# Minibinder design against a NifU N-terminal domain protein

The target is the NIF system FeS cluster assembly NifU N-terminal domain-containing protein from Alphaproteobacteria.

Target sequence: MNANLYEDPIMNHARSGVGAGRLDAPDASVTLDNPLCGDRITLDVTLDGDRVSAVGHHVRGCALCQAAAAVMAAAAVGEDQGAAETARTALATMLEGGTAPDGPWAELAVFEPVRGHKSRHECVLLPLEALAKVTAGTSAED

Starting binder sequence: DFYYIDYLRRRFLRAARYYYRRFRNEEEREEFLDYAGSLYQEMMVYAQDLYDEAEGDRRFSFRRIRRLLRRMQRRLRRFFRYYQR

A model of the two together, with the target as the first chain:
Amino acid sequence: MNANLYEDPIMNHARSGVGAGRLDAPDASVTLDNPLCGDRITLDVTLDGDRVSAVGHHVRGCALCQAAAAVMAAAAVGEDQGAAETARTALATMLEGGTAPDGPWAELAVFEPVRGHKSRHECVLLPLEALAKVTAGTSAED
Amino acid sequence: DFYYIDYLRRRFLRAARYYYRRFRNEEEREEFLDYAGSLYQEMMVYAQDLYDEAEGDRRFSFRRIRRLLRRMQRRLRRFFRYYQR
């Protein structure tokens, strides 16, 4: 029986527009592409101390990428700069069959149906990859 | 209107079949079928949204349906080209 990835939880997030739009004065920005399907995210952040204070994004992409960006935007505010890499790793682990994240990132569990669609894993991962990259660049000296 | 939905379905499947036949590697072909299947489901959700928004305005829906189709076809082509040299 065919599972429909585009059930209400994922499509509700894709349509929500949470975090959509560019920030006027970001502290850091990054643009990443998914070479397989051509999804692109540009992600802006501002920081208050070592915590993310605002997120803005522009996604040219599929519903999965748009949903992942919305979930990321809702969860990231208030998190420290290291949380993005932890969240990215937790999502990747869940997609490979592991347990879903809990805590501030628990909503990522809506993407459990994507586990069996390996060609779509990167669509879901791209926003958190962008967040991890943009926050890592602002926190560490080489 | 079902005419726009049927048009979208027929043209999407035609494009998917075109690329499907051109894969030589069976694992890549299976990945393509999975991708195309999920993309089809996504397209049909968007098409339903466009139909609901139009509430009978055929000209509005037709242009947006064509744009949706072109977007989906580009994604199929990009997926195919990822596995080509």

All structures and effects on binding described here are computed by a model, not measured.

## 1. Mutant V45Q, D49E

V45Q and D49E, in the binder's second helix, are expected to reduce affinity sharply. In the starting design, Val45 rests against target Met11 and Asp49 forms a salt bridge with target Arg15, but the mutant has no reliable bound position. Glutamine may suit the nonpolar methionine poorly, or the longer glutamate may misplace its charge.

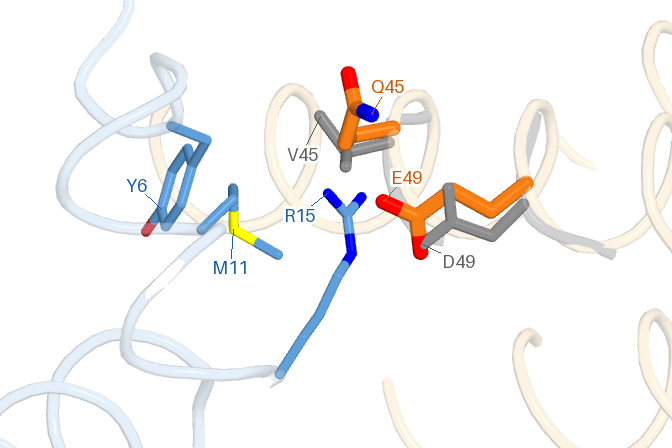
V45Q and D49E overlaid on the earlier pose, with old side chains in gray, new ones in orange, and target Tyr6, Met11 and Arg15 in blue. Dashes in these pictures mark polar contacts in a single prediction; the text goes by what most predictions agree on, which may be fewer bonds.

## 2. Mutant Y35R, Q41E

With Y35R and Q41E in the same helix, predicted affinity decreases steeply. Binder Tyr35 originally lies against target Cys37, Ser119 and Arg120, while Gln41 touches target Asn4 and Tyr6 and hydrogen-bonds to the Leu5 backbone. The mutant cannot be placed with confidence. An arginine beside target Arg120 may be repelled, and glutamate lacks glutamine's hydrogen-bond donor.

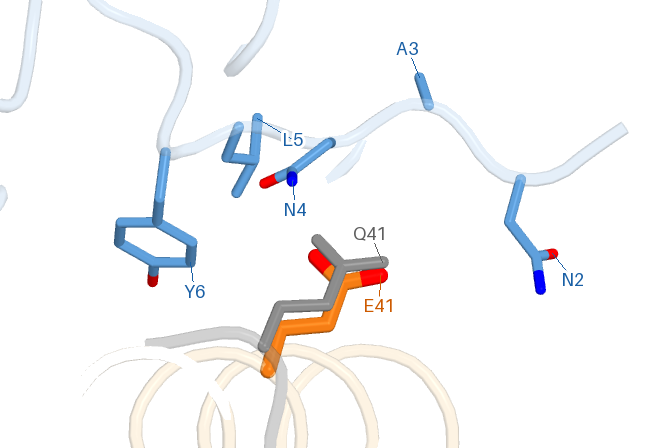
Q41E overlaid on the earlier pose, near target Asn4, Leu5 and Tyr6.

## 3. Mutant Q41D, E42A

Q41D with E42A is predicted to destabilize the complex severely. Binder Glu42 normally contacts target Tyr6, Cys62 and Ala63, hydrogen-bonds to Tyr6 and the Ala63 backbone, and pairs with target Arg120. No convincing complex emerges for the mutant. Alanine cannot supply those polar contacts, and aspartate may fall short of Gln41's partners.

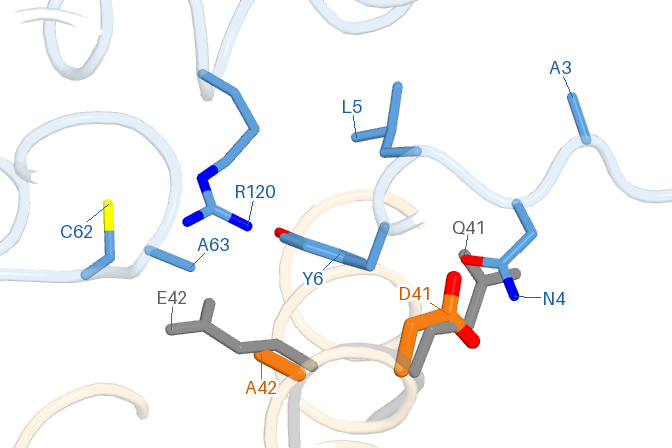
Q41D and E42A overlaid on the earlier pose, with target Leu5, Tyr6, Ala63 and Arg120.

## 4. Mutant Y35F

Y35F alone is expected to enhance affinity, and it is carried forward. Binder Phe35 keeps the packing against target Cys37, Ser119 and Arg120, and its backbone gains a hydrogen bond to Ser119. The tyrosine hydroxyl appears unnecessary, and removing it may let the helix settle more favorably.

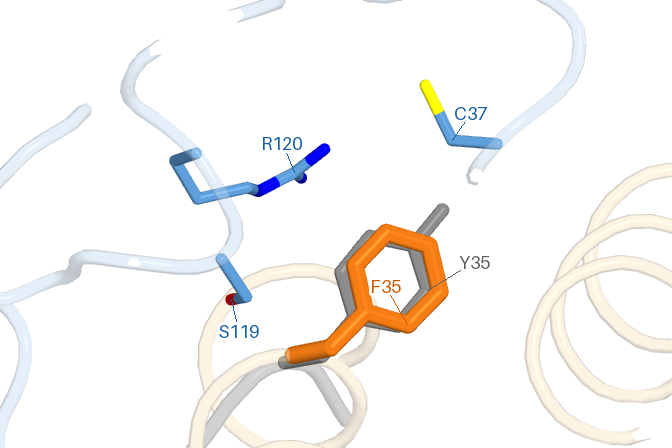
Y35F beside target Cys37, Ser119 and Arg120.

## 5. Mutant S38H, Y46H

Adding S38H and Y46H to the second helix gives a mutant predicted to bind far worse than the best design so far. Beforehand, binder Ser38 hydrogen-bonds to target Arg120 and, through its backbone, to target Tyr6; binder Tyr46 bonds to the target's Ala63 backbone. The mutant's placement is uncertain. Histidine may fit poorly in serine's place, though neither change is tested alone.

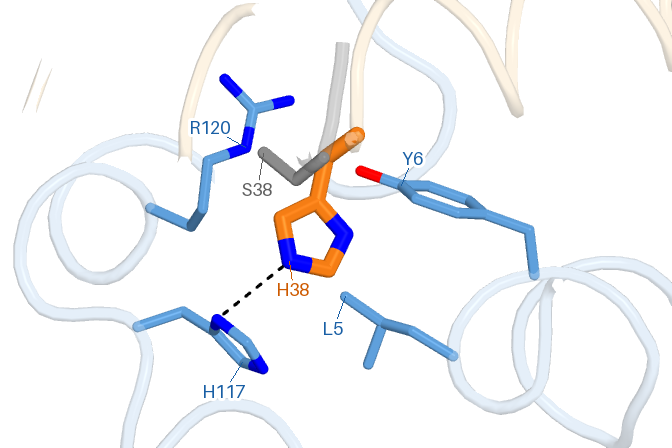
S38H among target Leu5, Tyr6, His117 and Arg120.

## 6. Mutant R75Q, Y82D

R75Q and Y82D alter the third helix, and the modelled interface deteriorates greatly. Binder Arg75 starts with a salt bridge to target Asp39, a hydrogen bond to the Cys37 backbone and contact with Gly61. Binder Tyr82 covers target Pro35 and Leu36. The mutant finds no dependable pose, perhaps because aspartate puts a charge where a ring covered nonpolar surface.

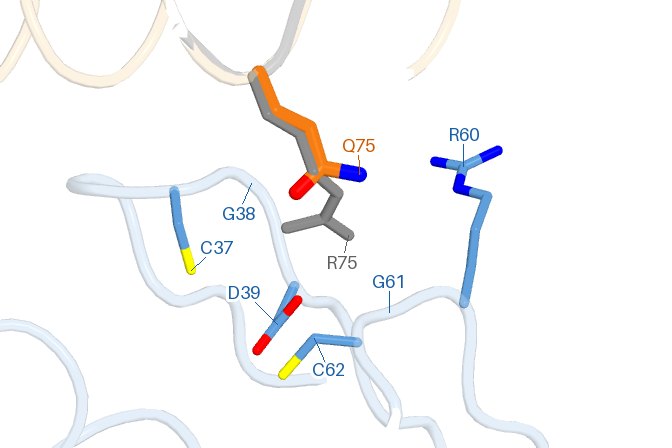
R75Q overlaid on the earlier pose, near target Cys37, Asp39 and Gly61.

## 7. Mutant G37W

G37W, in the second helix, is expected to reduce affinity greatly. Binder Gly37 has no persistent target contact, so lost contacts do not explain why the mutant lacks a reliable pose. The large indole may crowd the target's nearby N-terminus or disturb the binder's own packing.

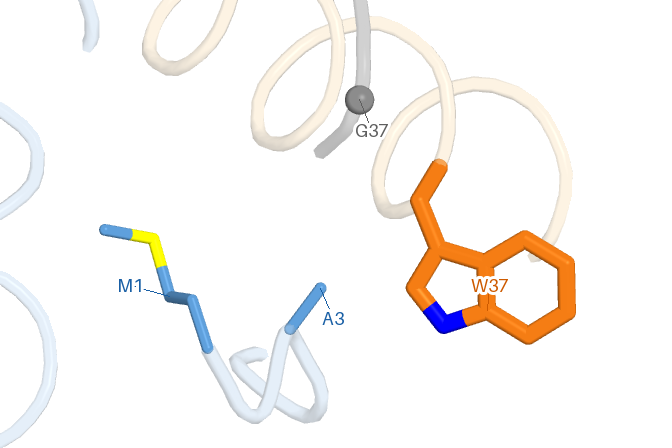
G37W with target Met1 and Ala3.

## 8. Mutant L39S, Y46L

With L39S and Y46L in the second helix, the modelled interface improves, and both changes are kept. Binder Leu39 only grazes target Arg120, whereas Ser39 hydrogen-bonds to it. Binder Leu46 gives up tyrosine's bond to the target's Ala63 backbone and just brushes Met11.

Elsewhere, the binder's Phe35 backbone gains a hydrogen bond to target Arg120. Binder Arg75 shifts its hydrogen bond from the backbone of target Cys37 to that of Gly61, and now touches Cys62. Binder Glu42 loses its hydrogen bond to target Tyr6 and its salt bridge to Arg120. New polar partners for Arg120 plausibly outweigh these losses, but the credit belongs to the pair of changes.

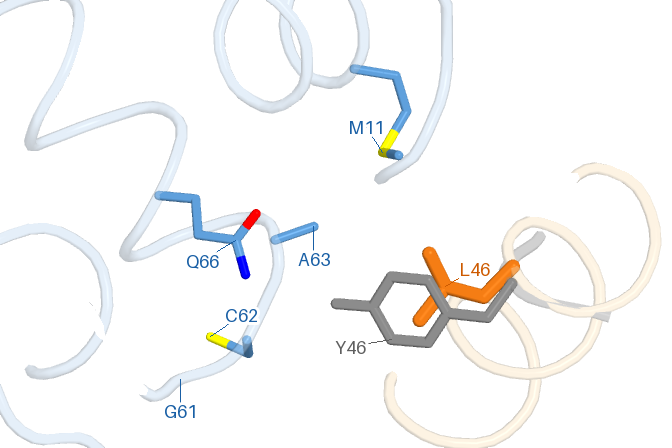
Y46L with target Met11, Cys62, Ala63 and Gln66.

## 9. Mutant S38Y, L46E

S38Y and L46E together are predicted to destabilize the complex strongly. They replace binder Ser38, which hydrogen-bonds to target Arg120, and Leu46, which lightly touches target Met11. The new contacts cannot be assigned reliably. Tyrosine may be too large for the serine's site, and glutamate may be unwelcome beside methionine.

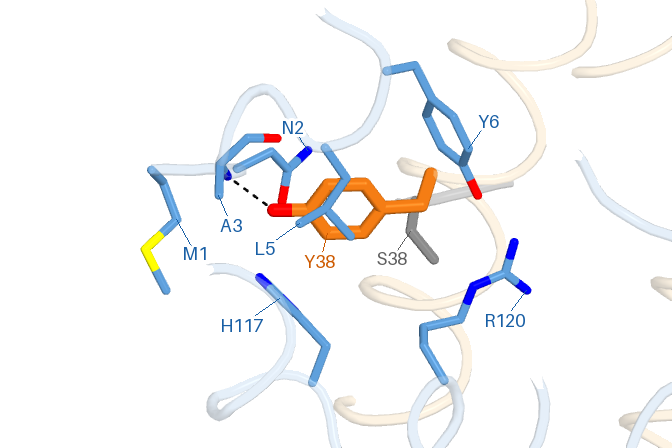
S38Y among target Leu5, Tyr6, His117 and Arg120.

## 10. Mutant F35E, Y82F

For F35E with Y82F, predicted affinity decreases sharply. The original rings lie against target Cys37, Ser119 and Arg120 (Phe35) and target Pro35 and Leu36 (Tyr82), while the mutant has no well-defined pose. Y82F preserves its ring, so losing the ring at binder position 35 seems the likelier cause.

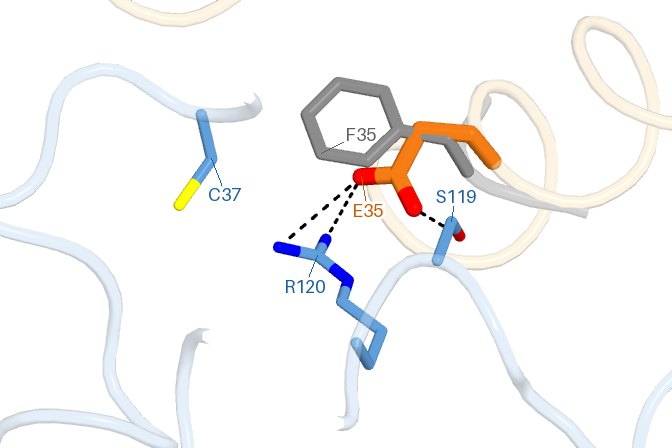
F35E beside target Cys37, Ser119 and Arg120.

## 11. Mutant S38W, Q41F

The S38W, Q41F mutant is predicted to bind much worse. Binder Trp38 touches target Leu5 and hydrogen-bonds to His117, but abandons serine's bond to Arg120. Binder Phe41 meets target Met1 and Asn2 instead of Asn4, Leu5 and Tyr6. Binder Glu31, Asp34 and Phe35 also lose interactions with target Ser119, suggesting that the large rings find new contacts at the cost of unseating the helix.

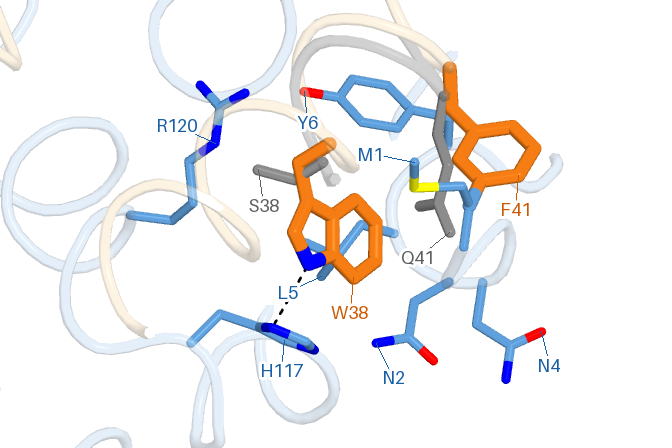
S38W and Q41F with target Met1, Asn2, Leu5, His117 and Arg120.

## 12. Mutant E42D

E42D by itself is expected to reduce affinity drastically. In the best design so far, Glu42 nestles against target Tyr6, Cys62 and Ala63 and hydrogen-bonds to the Ala63 backbone. With aspartate, no trustworthy pose remains. The charge is the same and the side chain is one methylene shorter, so reach appears essential.

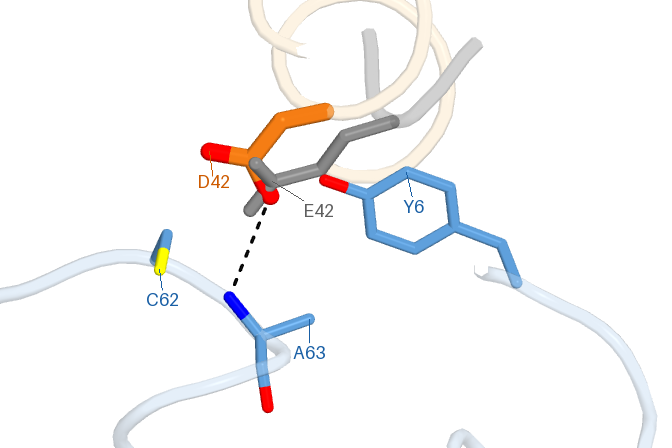
E42D beside target Tyr6, Cys62 and Ala63.

## 13. Mutant E42Q, L46R

Under E42Q and L46R, the modelled interface deteriorates severely, leaving the binder's position unresolved. Glutamine has glutamate's length but no charge, which may weaken the hydrogen bond to the target's Ala63 backbone. Arginine also brings a charge to where binder Leu46 skims target Met11, so the need for a charge at position 42 is not established.

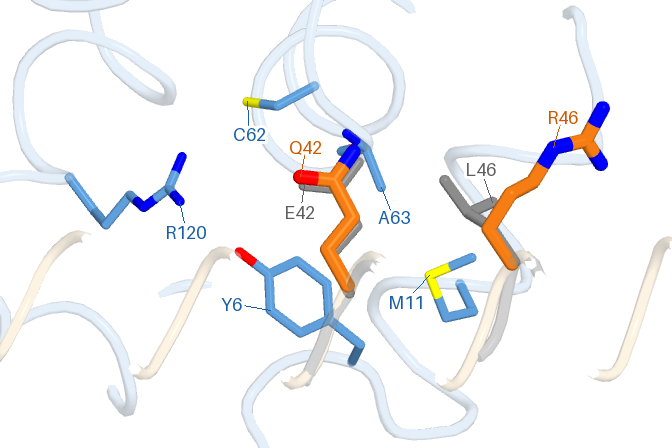
E42Q and L46R overlaid on the earlier pose, with target Tyr6, Met11, Cys62 and Ala63.

## 14. Mutant E42W, R78T

Combining E42W with R78T is predicted to destabilize the complex greatly, and no clear binding mode is found. Tryptophan probably fits poorly where binder Glu42 meets target Tyr6, Cys62 and Ala63. On the third helix, threonine may be too short to reproduce Arg78's contact with target Cys37 and Gly38.

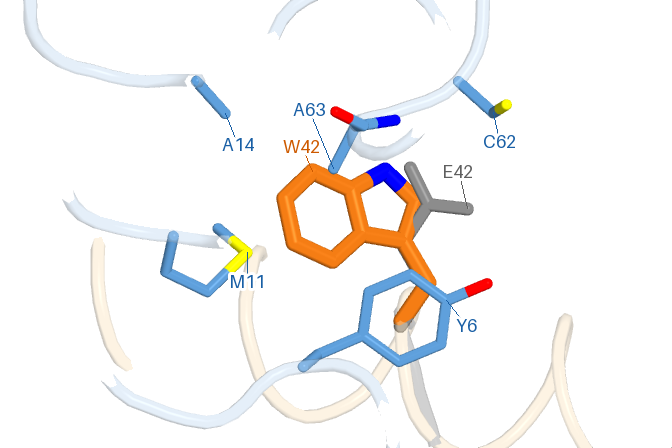
E42W overlaid on the earlier pose, near target Tyr6, Met11, Cys62 and Ala63.

## 15. Mutant E42R, D49R

E42R and D49R reverse two charges, and predicted affinity decreases steeply. The original acids bond to the target's Ala63 backbone and Arg15, respectively; the mutant cannot be positioned reliably. Binder Arg42 cannot accept hydrogen bonds as glutamate does, and Arg49 is likely repelled by target Arg15.

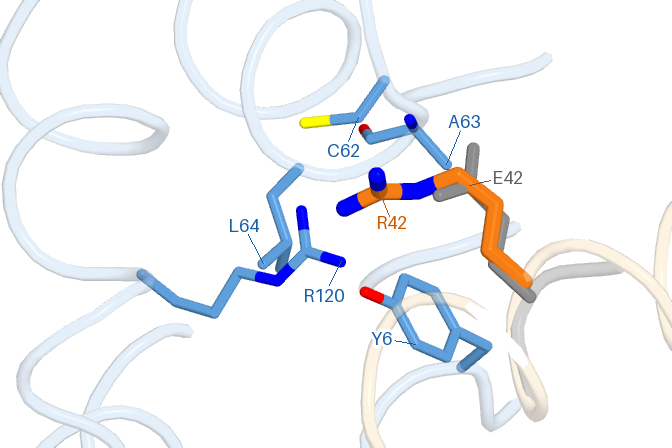
E42R overlaid on the earlier pose, near target Tyr6, Cys62, Ala63 and Arg120.

## 16. Mutant L33A, S38T

With L33A and S38T in the second helix, predicted affinity increases, and both are carried forward. Binder Thr38 retains serine's hydrogen bond and packing with target Arg120 while adding contact with Leu5 and His117. Binder Arg78 also picks up target Leu36. Threonine's extra methyl plausibly fills a small gap. Binder position 33 has no stable target contact before or after, though alanine could contribute by favoring the helix.

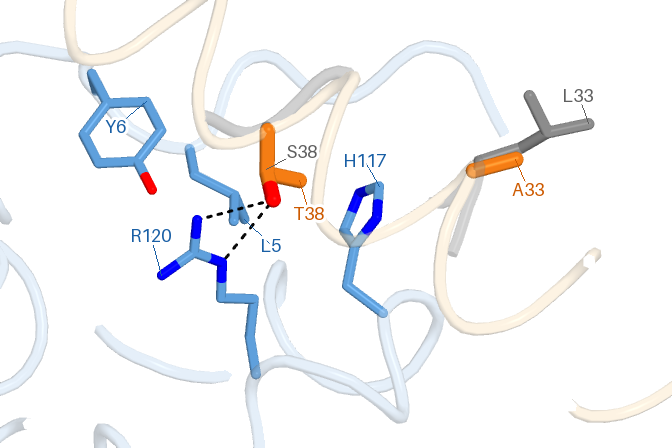
S38T and L33A with target Leu5, Tyr6, His117 and Arg120.

## 17. Mutant F35I, S39K

The mutant carrying F35I and S39K is predicted to bind far worse, with no credible pose. Isoleucine may not match the flat face that binder Phe35 presents to target Cys37, Ser119 and Arg120. Lysine replaces the binder's Ser39, a hydrogen-bond partner of target Arg120, with a potentially repulsive charge.

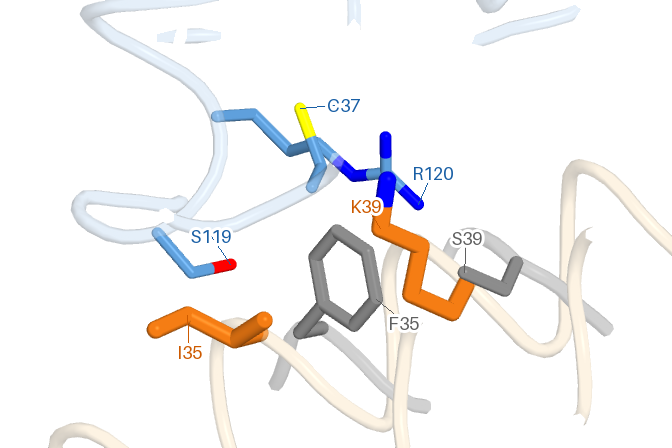
F35I and S39K overlaid on the earlier pose, with target Cys37, Ser119 and Arg120.

## 18. Mutant L46I, R75S

L46I with R75S leaves predicted affinity essentially unchanged, and neither is adopted. Neither new residue holds a lasting target contact. Binder Arg75's hydrogen bond to the target's Gly61 backbone and its packing against Cys62 disappear, as does binder Arg78's contact with target Leu36. These interactions appear dispensable here.

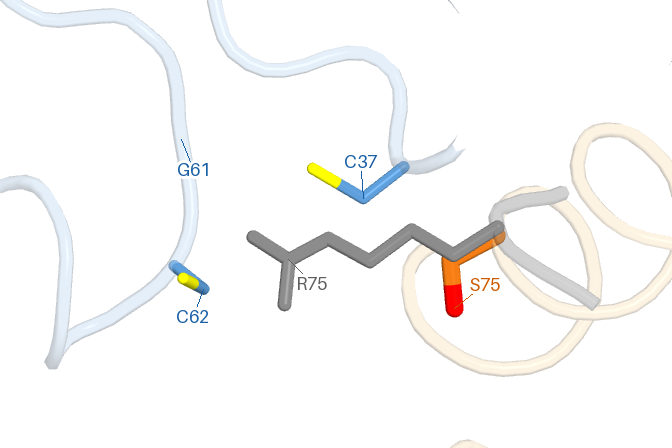
R75S near target Cys37, Gly61 and Cys62.

## The resulting design

Mutant 16 is the best design overall. It carries L33A, Y35F, S38T, L39S and Y46L, and is predicted to bind far better than the starting design, with a confidently modelled interface.

Final binder sequence: DFYYIDYLRRRFLRAARYYYRRFRNEEEREEFADFAGTSYQEMMVLAQDLYDEAEGDRRFSFRRIRRLLRRMQRRLRRFFRYYQR

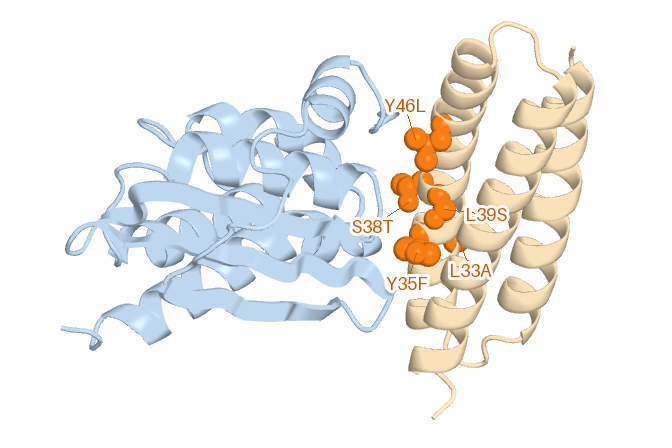
The final complex, with the target in pale blue, the binder in pale orange and the side chains that differ from the start as orange spheres.

## What this target wants from a binder

The predictions favor a second helix that fits closely around target His117, Ser119 and Arg120. On the binder, that means phenylalanine at 35 and small hydroxyl-bearing residues at 38 and 39, here threonine and serine, alongside the hydrogen bonds of Asp34. They also favor glutamate at 42, long enough to reach the target's Ala63 backbone. The choices at 35 and 42 are the best supported, since single changes test them.

The favored design also keeps Gln41 against target Asn4 and Tyr6, nonpolar Val45 against target Tyr6 and Met11, and acidic Asp49 opposite target Arg15. On its third helix, Arg78, Phe79, Tyr82 and Tyr83 cover the target stretch from Pro35 to Gly38. None of these positions is tested alone. Binder positions 46 and 75 look less demanding, accepting isoleucine and serine together.

The predictions disfavor tryptophan at binder position 37 and even the conservative aspartate at 42. From paired changes, they also argue against bulky rings at 38, losing the ring at 35, and placing positive charge beside target Arg120 or Arg15.